# Editing a minibinder against a PIN domain nuclease

The target is a PIN domain nuclease from Pseudomonadota, a component of a toxin-antitoxin system.

Target sequence: MPGLLLLDTHILLWAAGQPERLGRRALDLIKDTRNTPAFSVVSLWEVAIKLGLGRADFRAPDPRVLRRAWLDRGYREIPILSEHAIAVLRLPHLHGDPFDRMLIAQAEVEGATLVTADAAIARYPGPILHL

Starting binder sequence: MSLREKFFEFAEKYFADESVVVLRKFAKENPEKFEKYLEEFAEGMKIENPLEQQYAFVKIASKIFIEYLRSN

Modelled complex:
């Protein structure tokens, strides 16, 4: 889908706390009317799992609050479908994060550009925009 | 505990450290605007439902983040 930007979990959680250039680049992409910003249910799942684990290094609002906030901003919600899960088989084994791998697979299936600041994700083939 | 201190206690619970740094920079650089957001935060503290209250607070932080990026 032309102009569909799938935002990775870190971008979705980092409103203004990113380095100023990365935050401005993300904001510029989101504000461009040619683009449709989107979030995946995978990111809600990742947040829920990490909050449930009680990790000291992970803080986020409740996923119900996050989803409401993202929808209020006009972001498209991308559900998890069977073809997304199956598409993970086509990815090389470059790293082990299952949430990242699902997001990459979803971007391929949906024709979206995955927007990320994570160098590990940026090594994957496919429609990835590394901030 | 002051209203300002309560706001940052909320922020430190729910946002990454780099996001909280932005909120503190905004408060220091824009004290009059930040005071208006603290008034909104005080109204949000009256909300009884915990998720609605958290949502109200997240909206305040989001407004600050966006305003900061536009200024910087």
């Amino acid at each position: 889908m032309p102009g569909l930007l799938l935002l990775d979990t870190h971008i979705l959680l980092w409103a203004a706390g990113q380095p100023e250039r990365l935050g401005r680049r993300a904001l510029d992409l989101i504000k461009d009317t040619r683009n449709t910003p989107a979030f995946s249910v995978v990111s809600l799942w990742e947040v829920a799992i990490k909050l449930g684990l009680g990790r000291a290094d992970f803080r986020a609002p409740d996923p119900r609050v996050l989803r409401r906030a993202w929808l209020d901003r006009g972001y498209r919600e991308i559900p998890i479908l069977s073809e997304h899960a199956i598409a993970v088989l086509r990815l090389p084994h470059l790293h082990g994060d299952p949430f990242d791998r699902m997001l990459i697979a979803q971007a391929e299936v949906e024709g979206a550009t995955l927007v990320t600041a994570d160098a590990a994700i940026a090594r994957y083939p496919g429609p990835i925009l590394h901030l | 505990m002051s209203l300002r201190e309560k706001f940052f206690e909320f922020a430190e619970k729910y946002f990454a450290d780099e996001s909280v740094v932005v909120l503190r920079k905004f408060a220091k650089e824009n004290p009059e605007k930040f005071e208006k957001y603290l008034e909104e935060f005080a109204e949000g503290m009256k909300i009884e439902n915990p998720l609605e209250q958290q949502y109200a607070f997240v909206k305040i932080a989001s407004k600050i983040f966006i305003e900061y990026l536009r200024s910087n």

All structures and binding effects described here are computed predictions, and none has been measured.

## Mutant 1: Y14W

Binder Y14, in helix 1, rests against target A60 and P61 and shares a backbone hydrogen bond with A60. With tryptophan in its place, predicted affinity falls sharply. The mutant cannot be placed reliably on the target, so there are no new contacts to inspect. The double ring may be too large to sit against the small alanine and proline.

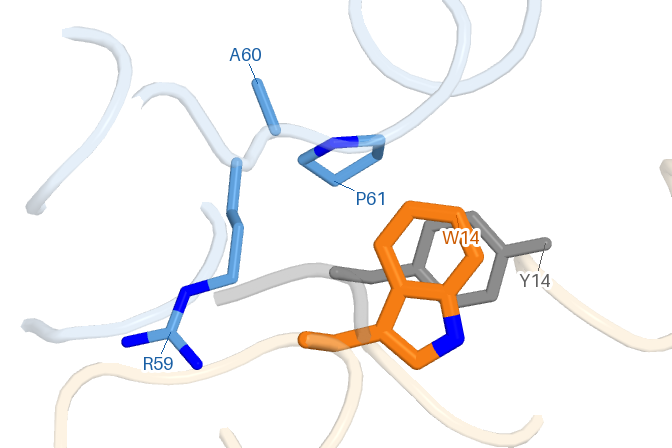
Y14W is shown near target R59, A60 and P61, with the old side chain in gray, the new one in orange and target residues in blue. Here and below, any dashes link polar atoms that lie close in one sampled model; some don't hold up in repeat predictions, and the text doesn't count them.

## Mutant 2: Y68K

Near the end of helix 4, binder Y68 forms a hydrogen bond with target E20. The lysine mutant is expected to be a much weaker binder. Although lysine could in principle pair with glutamate, K68 finds no lasting partner.

Binder L69 gains a contact with target P19, but binder E18, S62 and N72 lose theirs with target G17, R73 and R24, respectively. The rigid tyrosine probably holds this end of the helix in place better than a flexible lysine does.

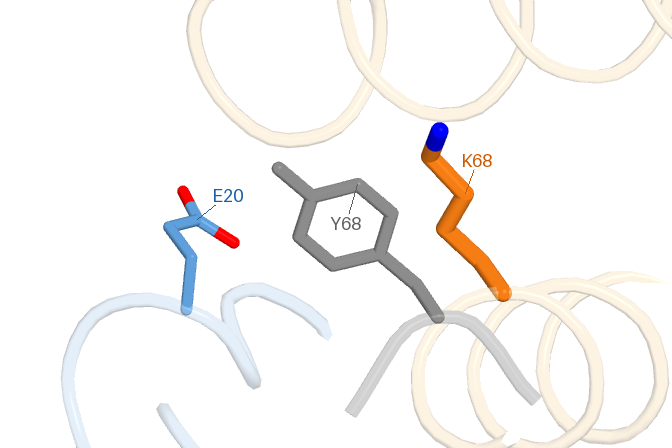
Y68K is shown beside target E20.

## Mutant 3: Y55H

Binder Y55, in helix 4, lies across target V65, R68 and A69 and forms a hydrogen bond with D72. When it becomes histidine, the modelled interface deteriorates severely, and no dependable binding arrangement emerges. A shorter, more polar ring is probably unable to cover that surface and also reach D72.

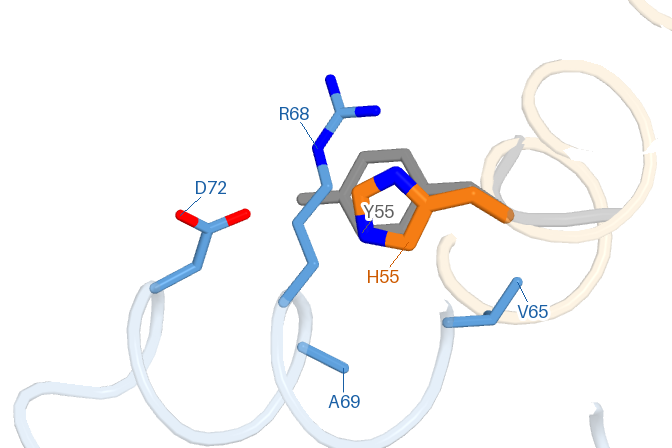
Y55H is overlaid on the earlier design's pose, with target V65, R68, A69 and D72.

## Mutant 4: F15Q

Binder F15 sits in the loop after helix 1, where its backbone forms a hydrogen bond with target R59. Changing it to glutamine is expected to help, and F15Q becomes the running best.

Q15 keeps the bond to R59, which needs no particular side chain. Elsewhere, binder L51 gains a contact with target V65, while binder Q54 loses one with target P61. A polar residue may suit this loop better, but these small changes do not clearly explain the gain.

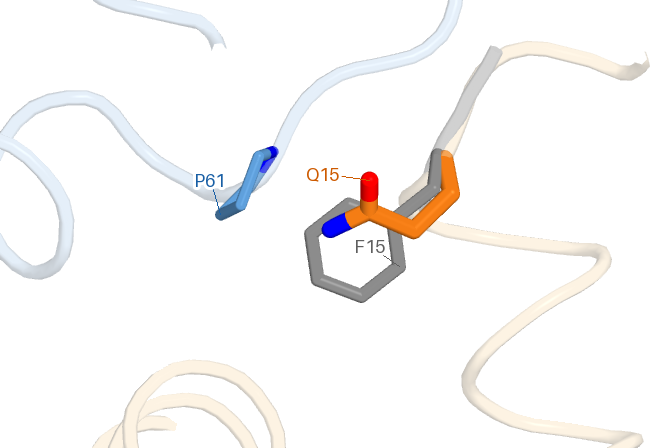
F15Q is shown with target P61.

## Mutant 5: Y14H

In the running best, binder Y14 still lies against target A60 and P61. With histidine here, predicted binding is greatly reduced. H14 only grazes target R59, A60 and P61, and the neighboring binder Q15 loses its backbone bond to R59. Among other changes, binder R70 comes close to target K31, which is also positive. The smaller, more polar ring seems to give this region too little nonpolar contact to stay seated.

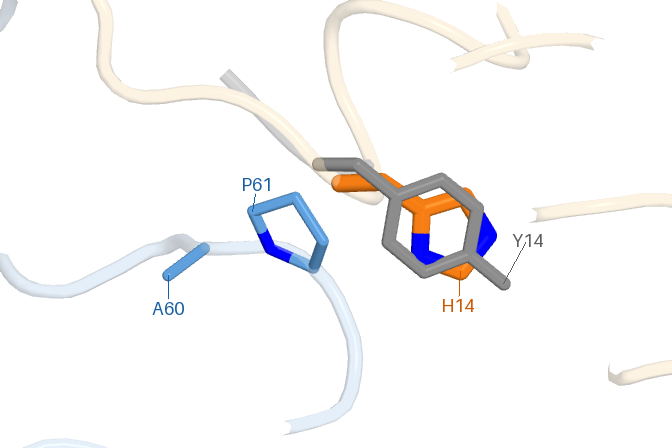
Y14H is shown beside target A60 and P61.

## Mutant 6: E52Y

This edit puts tyrosine in place of binder E52, a helix 4 residue that forms a salt bridge with target R68. Predicted affinity falls steeply, and the position of the binder becomes uncertain. Tyrosine can lie against an arginine but has no negative charge to offer it, so loss of the charge pair is the likely cause.

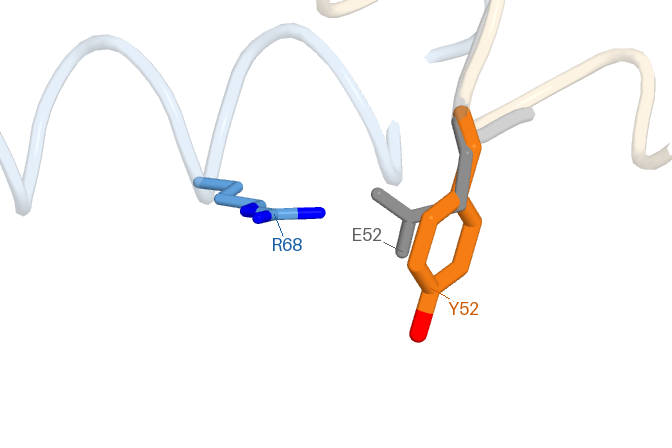
E52Y is overlaid on the earlier design's pose, next to target R68.

## Mutant 7: Y55E

Glutamate replaces binder Y55, which covers target V65, R68 and A69 and bonds to D72. The edit is expected to hurt badly, and the prediction yields no trustworthy complex. An acid might be attracted to R68, but it would also lie near the negative D72, and it lacks the broad face of a ring. Either drawback could contribute.

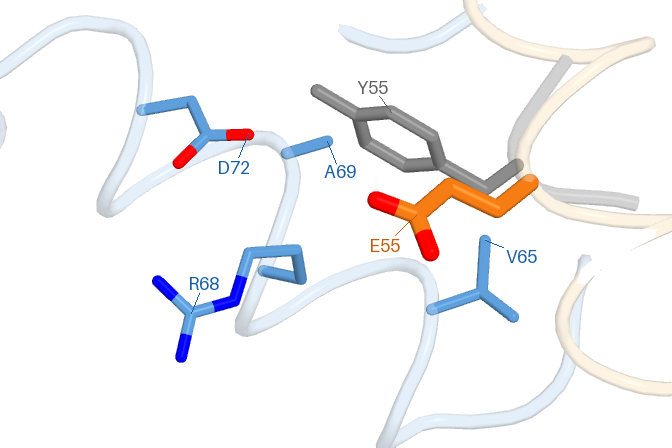
Y55E is shown with target V65, R68, A69 and D72.

## Mutant 8: F65L

Binder F65, in helix 4, touches target A16. On changing it to leucine, the modelled interface deteriorates markedly.

L65 meets target P19 instead, and binder S19 gains a hydrogen bond to the backbone of target G17. Meanwhile, binder Y68 loses its bond to target E20, and binder R70 approaches the like charge of target K31. Both side chains are hydrophobic, which suggests that the reach and flat shape of phenylalanine matter here.

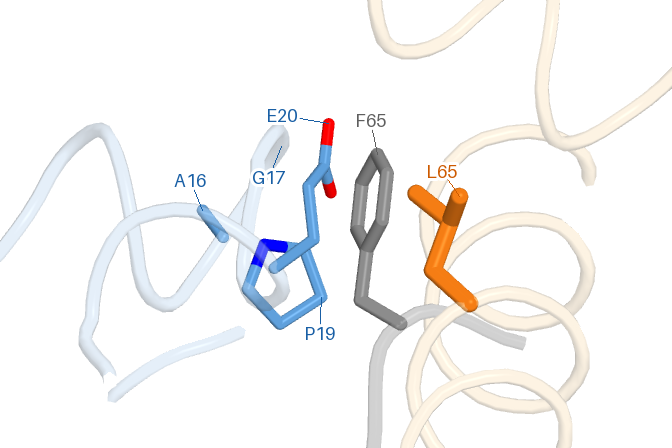
F65L is shown among target A16, G17, P19 and E20.

## Mutant 9: Y55Q

Binder Y55, with its contacts to target V65, R68, A69 and D72, now becomes glutamine. This mutant is expected to be a far weaker binder, and it has no well-defined placement on the target. Glutamine is neutral and can form hydrogen bonds, so an unwanted charge cannot be the whole problem at this position. The packing supplied by the tyrosine ring is probably important.

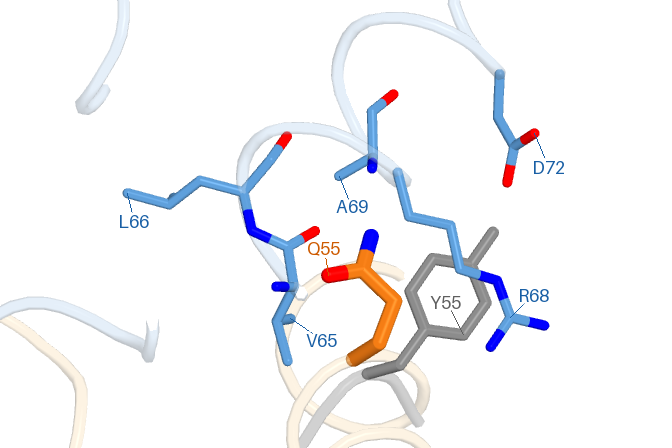
Y55Q is overlaid on the earlier design's pose, near target V65, L66, R68, A69 and D72.

## Mutant 10: Y55R

Arginine takes the place of binder Y55, opposite target V65, R68, A69 and D72. Predicted binding is strongly reduced, again without a reliable bound structure. Arginine could pair with D72, but it would bring positive charge near target R64 and R68. Taken together, the edits at this position suggest a need for a broad, uncharged ring with a hydrogen-bonding tip.

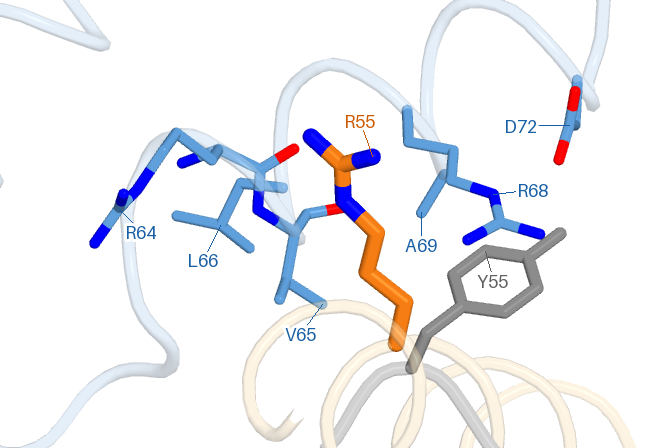
Y55R is overlaid on the earlier design's pose, near target R64, V65, R68, A69 and D72.

## Mutant 11: I66W

Binder I66, in helix 4, touches target L27. With tryptophan here, predicted affinity rises, and F15Q/I66W becomes the running best.

W66 keeps the L27 contact and also reaches target W14, I30 and R73. Binder K25 gains a salt bridge with target E20, binder A16 meets target A15, and binder E18 moves from target G17 to P19. Binder S62 gives up its hydrogen bond to target R73. The gain may come from reaching groups that isoleucine misses, from the adjustments elsewhere, or from both.

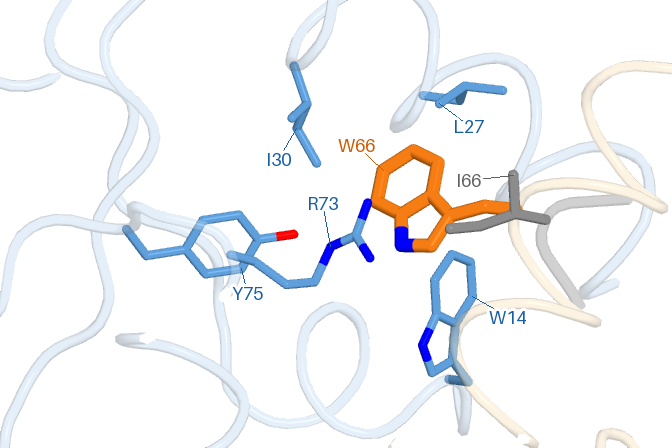
I66W is shown with target W14, L27, I30, R73 and Y75.

## Mutant 12: Y14H with F15Q/I66W

Histidine again replaces binder Y14 against target A60 and P61, this time with W66 present. The edit is expected to hurt greatly. H14 makes only glancing contact with those residues, and binder L51 loses its contact with target V65. The gain at position 66 apparently cannot make up for poor packing in this separate part of the interface.

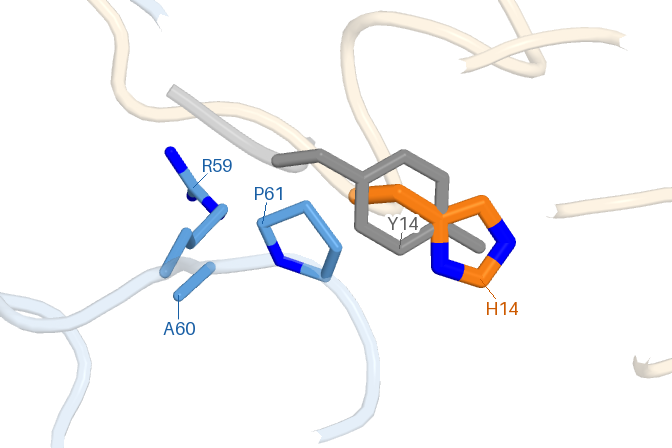
Y14H is shown near target R59, A60 and P61.

## Mutant 13: F65L with F15Q/I66W

In the running best, binder F65 lies against target W14. When leucine is substituted, predicted affinity falls by a wide margin.

The binder shifts on the target, and L65 contacts target G17 and P19. Some other contacts form, but binder Y14, A16 and E18 separate from target A60, A15 and P19, respectively. Leucine fares poorly in both backgrounds, which suggests that the phenylalanine ring helps set how the binder sits.

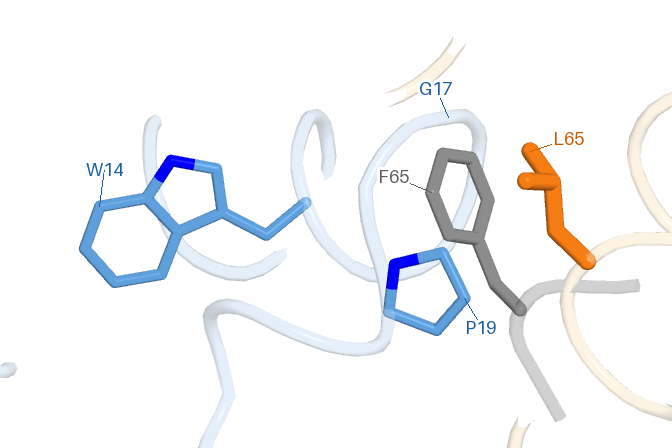
F65L is shown with target W14, G17 and P19.

## Mutant 14: A61L

Binder A61, in helix 4, has no persistent contact with the target. The leucine mutant is expected to be a much weaker binder, and its bound position is unresolved. Target contacts do not explain this result. One possibility is that the larger side chain crowds the binder's own helices and distorts the binding face.

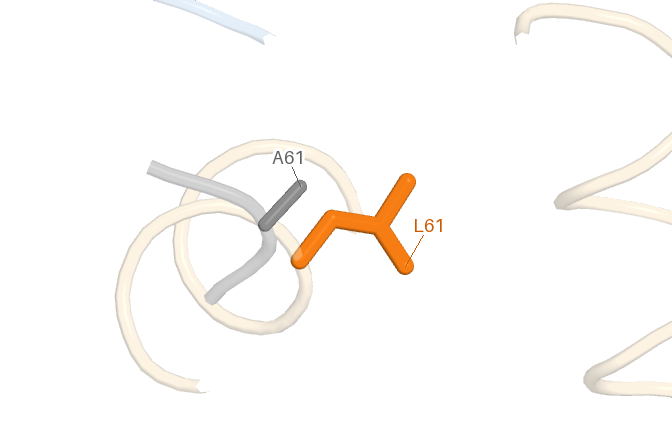
A61L is shown with no target residue close enough to be drawn.

## Mutant 15: L69H

Binder L69, late in helix 4, nestles against target W14, E20 and G23. With histidine in this position, the modelled interface deteriorates badly.

H69 touches target E20 and L27, and the binder changes position. Despite some new contacts, binder S19 loses its hydrogen bond to the backbone of target W14, and binder A16 and E18 lose their packing. A flat, polar ring probably fits poorly into the space that leucine fills.

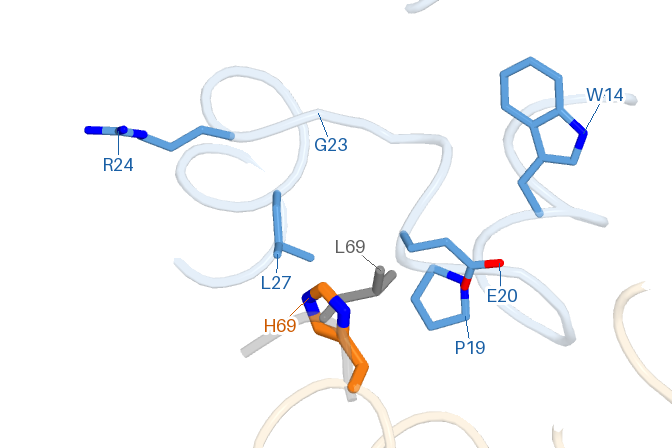
L69H is shown among target W14, P19, E20, G23, R24 and L27.

## Mutant 16: Y14F

This edit removes only the hydroxyl from binder Y14, whose ring rests on target A60 and P61. Predicted binding is essentially unchanged, and the running best keeps tyrosine. F14 makes the same contacts, so the hydroxyl appears dispensable. Comparison with tryptophan and histidine points to the size and nonpolar face of a six-membered ring as the useful features.

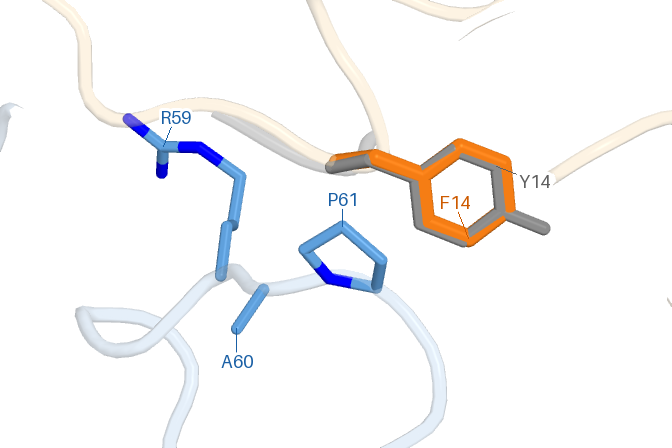
Y14F is shown beside target R59, A60 and P61.

## Mutant 17: L69M

Methionine replaces binder L69 at its contact with target W14, E20 and G23. Predicted binding is sharply reduced. M69 touches target P19 and E20, leaving W14 and G23, and binder A16, E18 and S19 lose the same contacts as in L69H. Hydrophobic character alone seems insufficient, and the compact, branched shape of leucine is probably what fits.

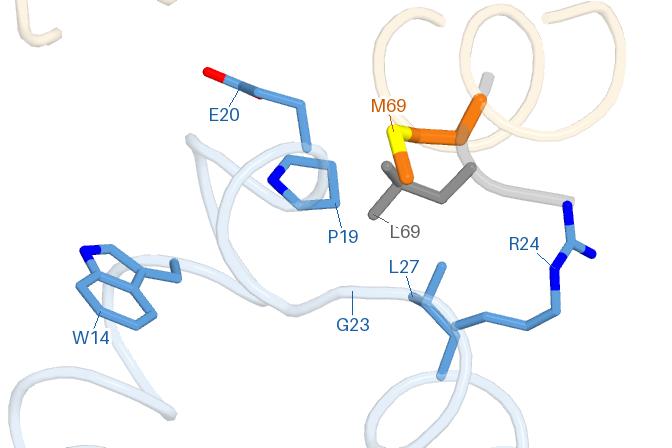
L69M is shown with target W14, P19, E20, G23, R24 and L27.

## Mutant 18: W66Y

Binder W66 contacts target W14, L27, I30 and R73. Exchanging it for tyrosine is expected to hurt severely.

Y66 retains all of these except I30 and adds hydrogen bonds to target R73 and Y75, while binder S62 regains its bond to R73. However, binder K25 loses its salt bridge with target E20, and binder E18 leaves target P19. Those losses may outweigh the new hydrogen bonds, though the contacts do not readily explain so large a drop.

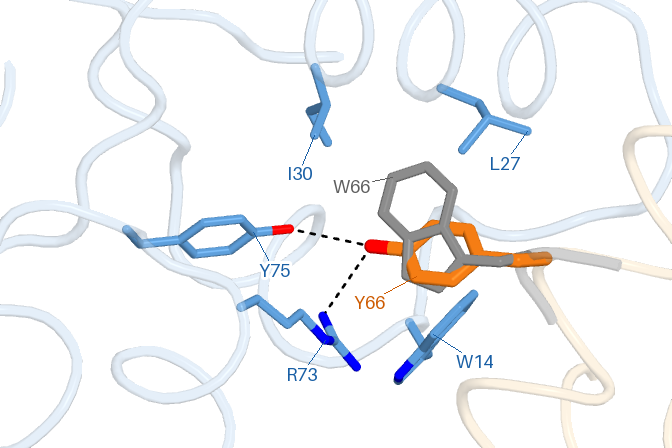
W66Y is shown among target W14, L27, I30, R73 and Y75.

## Mutant 19: W66D

Aspartate replaces binder W66, whose ring lies against target W14, L27, I30 and R73. Predicted binding is improved, and this mutant becomes the running best.

D66 trades the ring's packing for a salt bridge with target R73, with no contact changes elsewhere. A well-placed charge pair appears to be worth more here than broad packing. Tryptophan and aspartate may be different ways of engaging the same region while preserving the rest of the interface, which tyrosine disturbs.

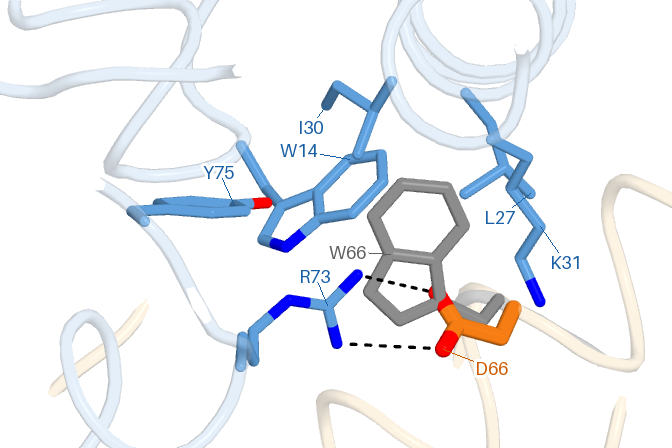
W66D is shown with target W14, L27, I30, K31, R73 and Y75.

## The final design: F15Q/I66D

The best design overall carries F15Q/I66D, with position 66 reached by way of tryptophan. It is expected to be a much stronger binder than the starting design, and its interface is modelled with confidence.

Final binder sequence: MSLREKFFEFAEKYQADESVVVLRKFAKENPEKFEKYLEEFAEGMKIENPLEQQYAFVKIASKIFDEYLRSN

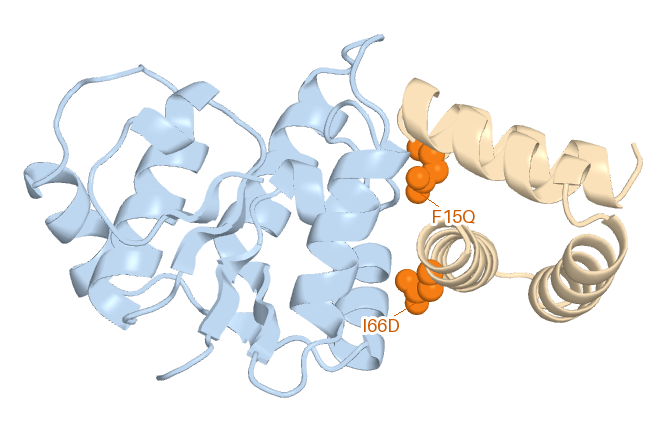
The whole final complex is shown with the target in pale blue, the binder in pale orange and the side chains that differ from the start as orange spheres.

## What this target wants from a binder

Along the target surface from R59 to D72, the predictions favor closely fitting rings flanked by acids. Binder position 14 takes tyrosine or phenylalanine against target A60 and P61. Binder position 55 favors tyrosine, which covers target V65, R68 and A69 while bonding to D72. Glutamate at binder position 52 pairs with target R68. Binder D17 likewise pairs with target R59, although no edit tests its contribution.

Around target W14, E20 and G23, the predictions favor phenylalanine at binder position 65, a hydrogen-bonding tyrosine at 68 and leucine at 69. At binder position 66, aspartate facing target R73 does best, followed by tryptophan. In the binder's loop, glutamine is preferred to phenylalanine at position 15.

The predictions argue against tryptophan or histidine at binder position 14, tyrosine at 52 or 66, histidine or flexible polar side chains at 55, leucine at 61, lysine at 68 and histidine at 69. Even the conservative edits F65L and L69M greatly reduce predicted binding, so at these nonpolar contacts a side chain appears to need a matching shape as well as hydrophobic character.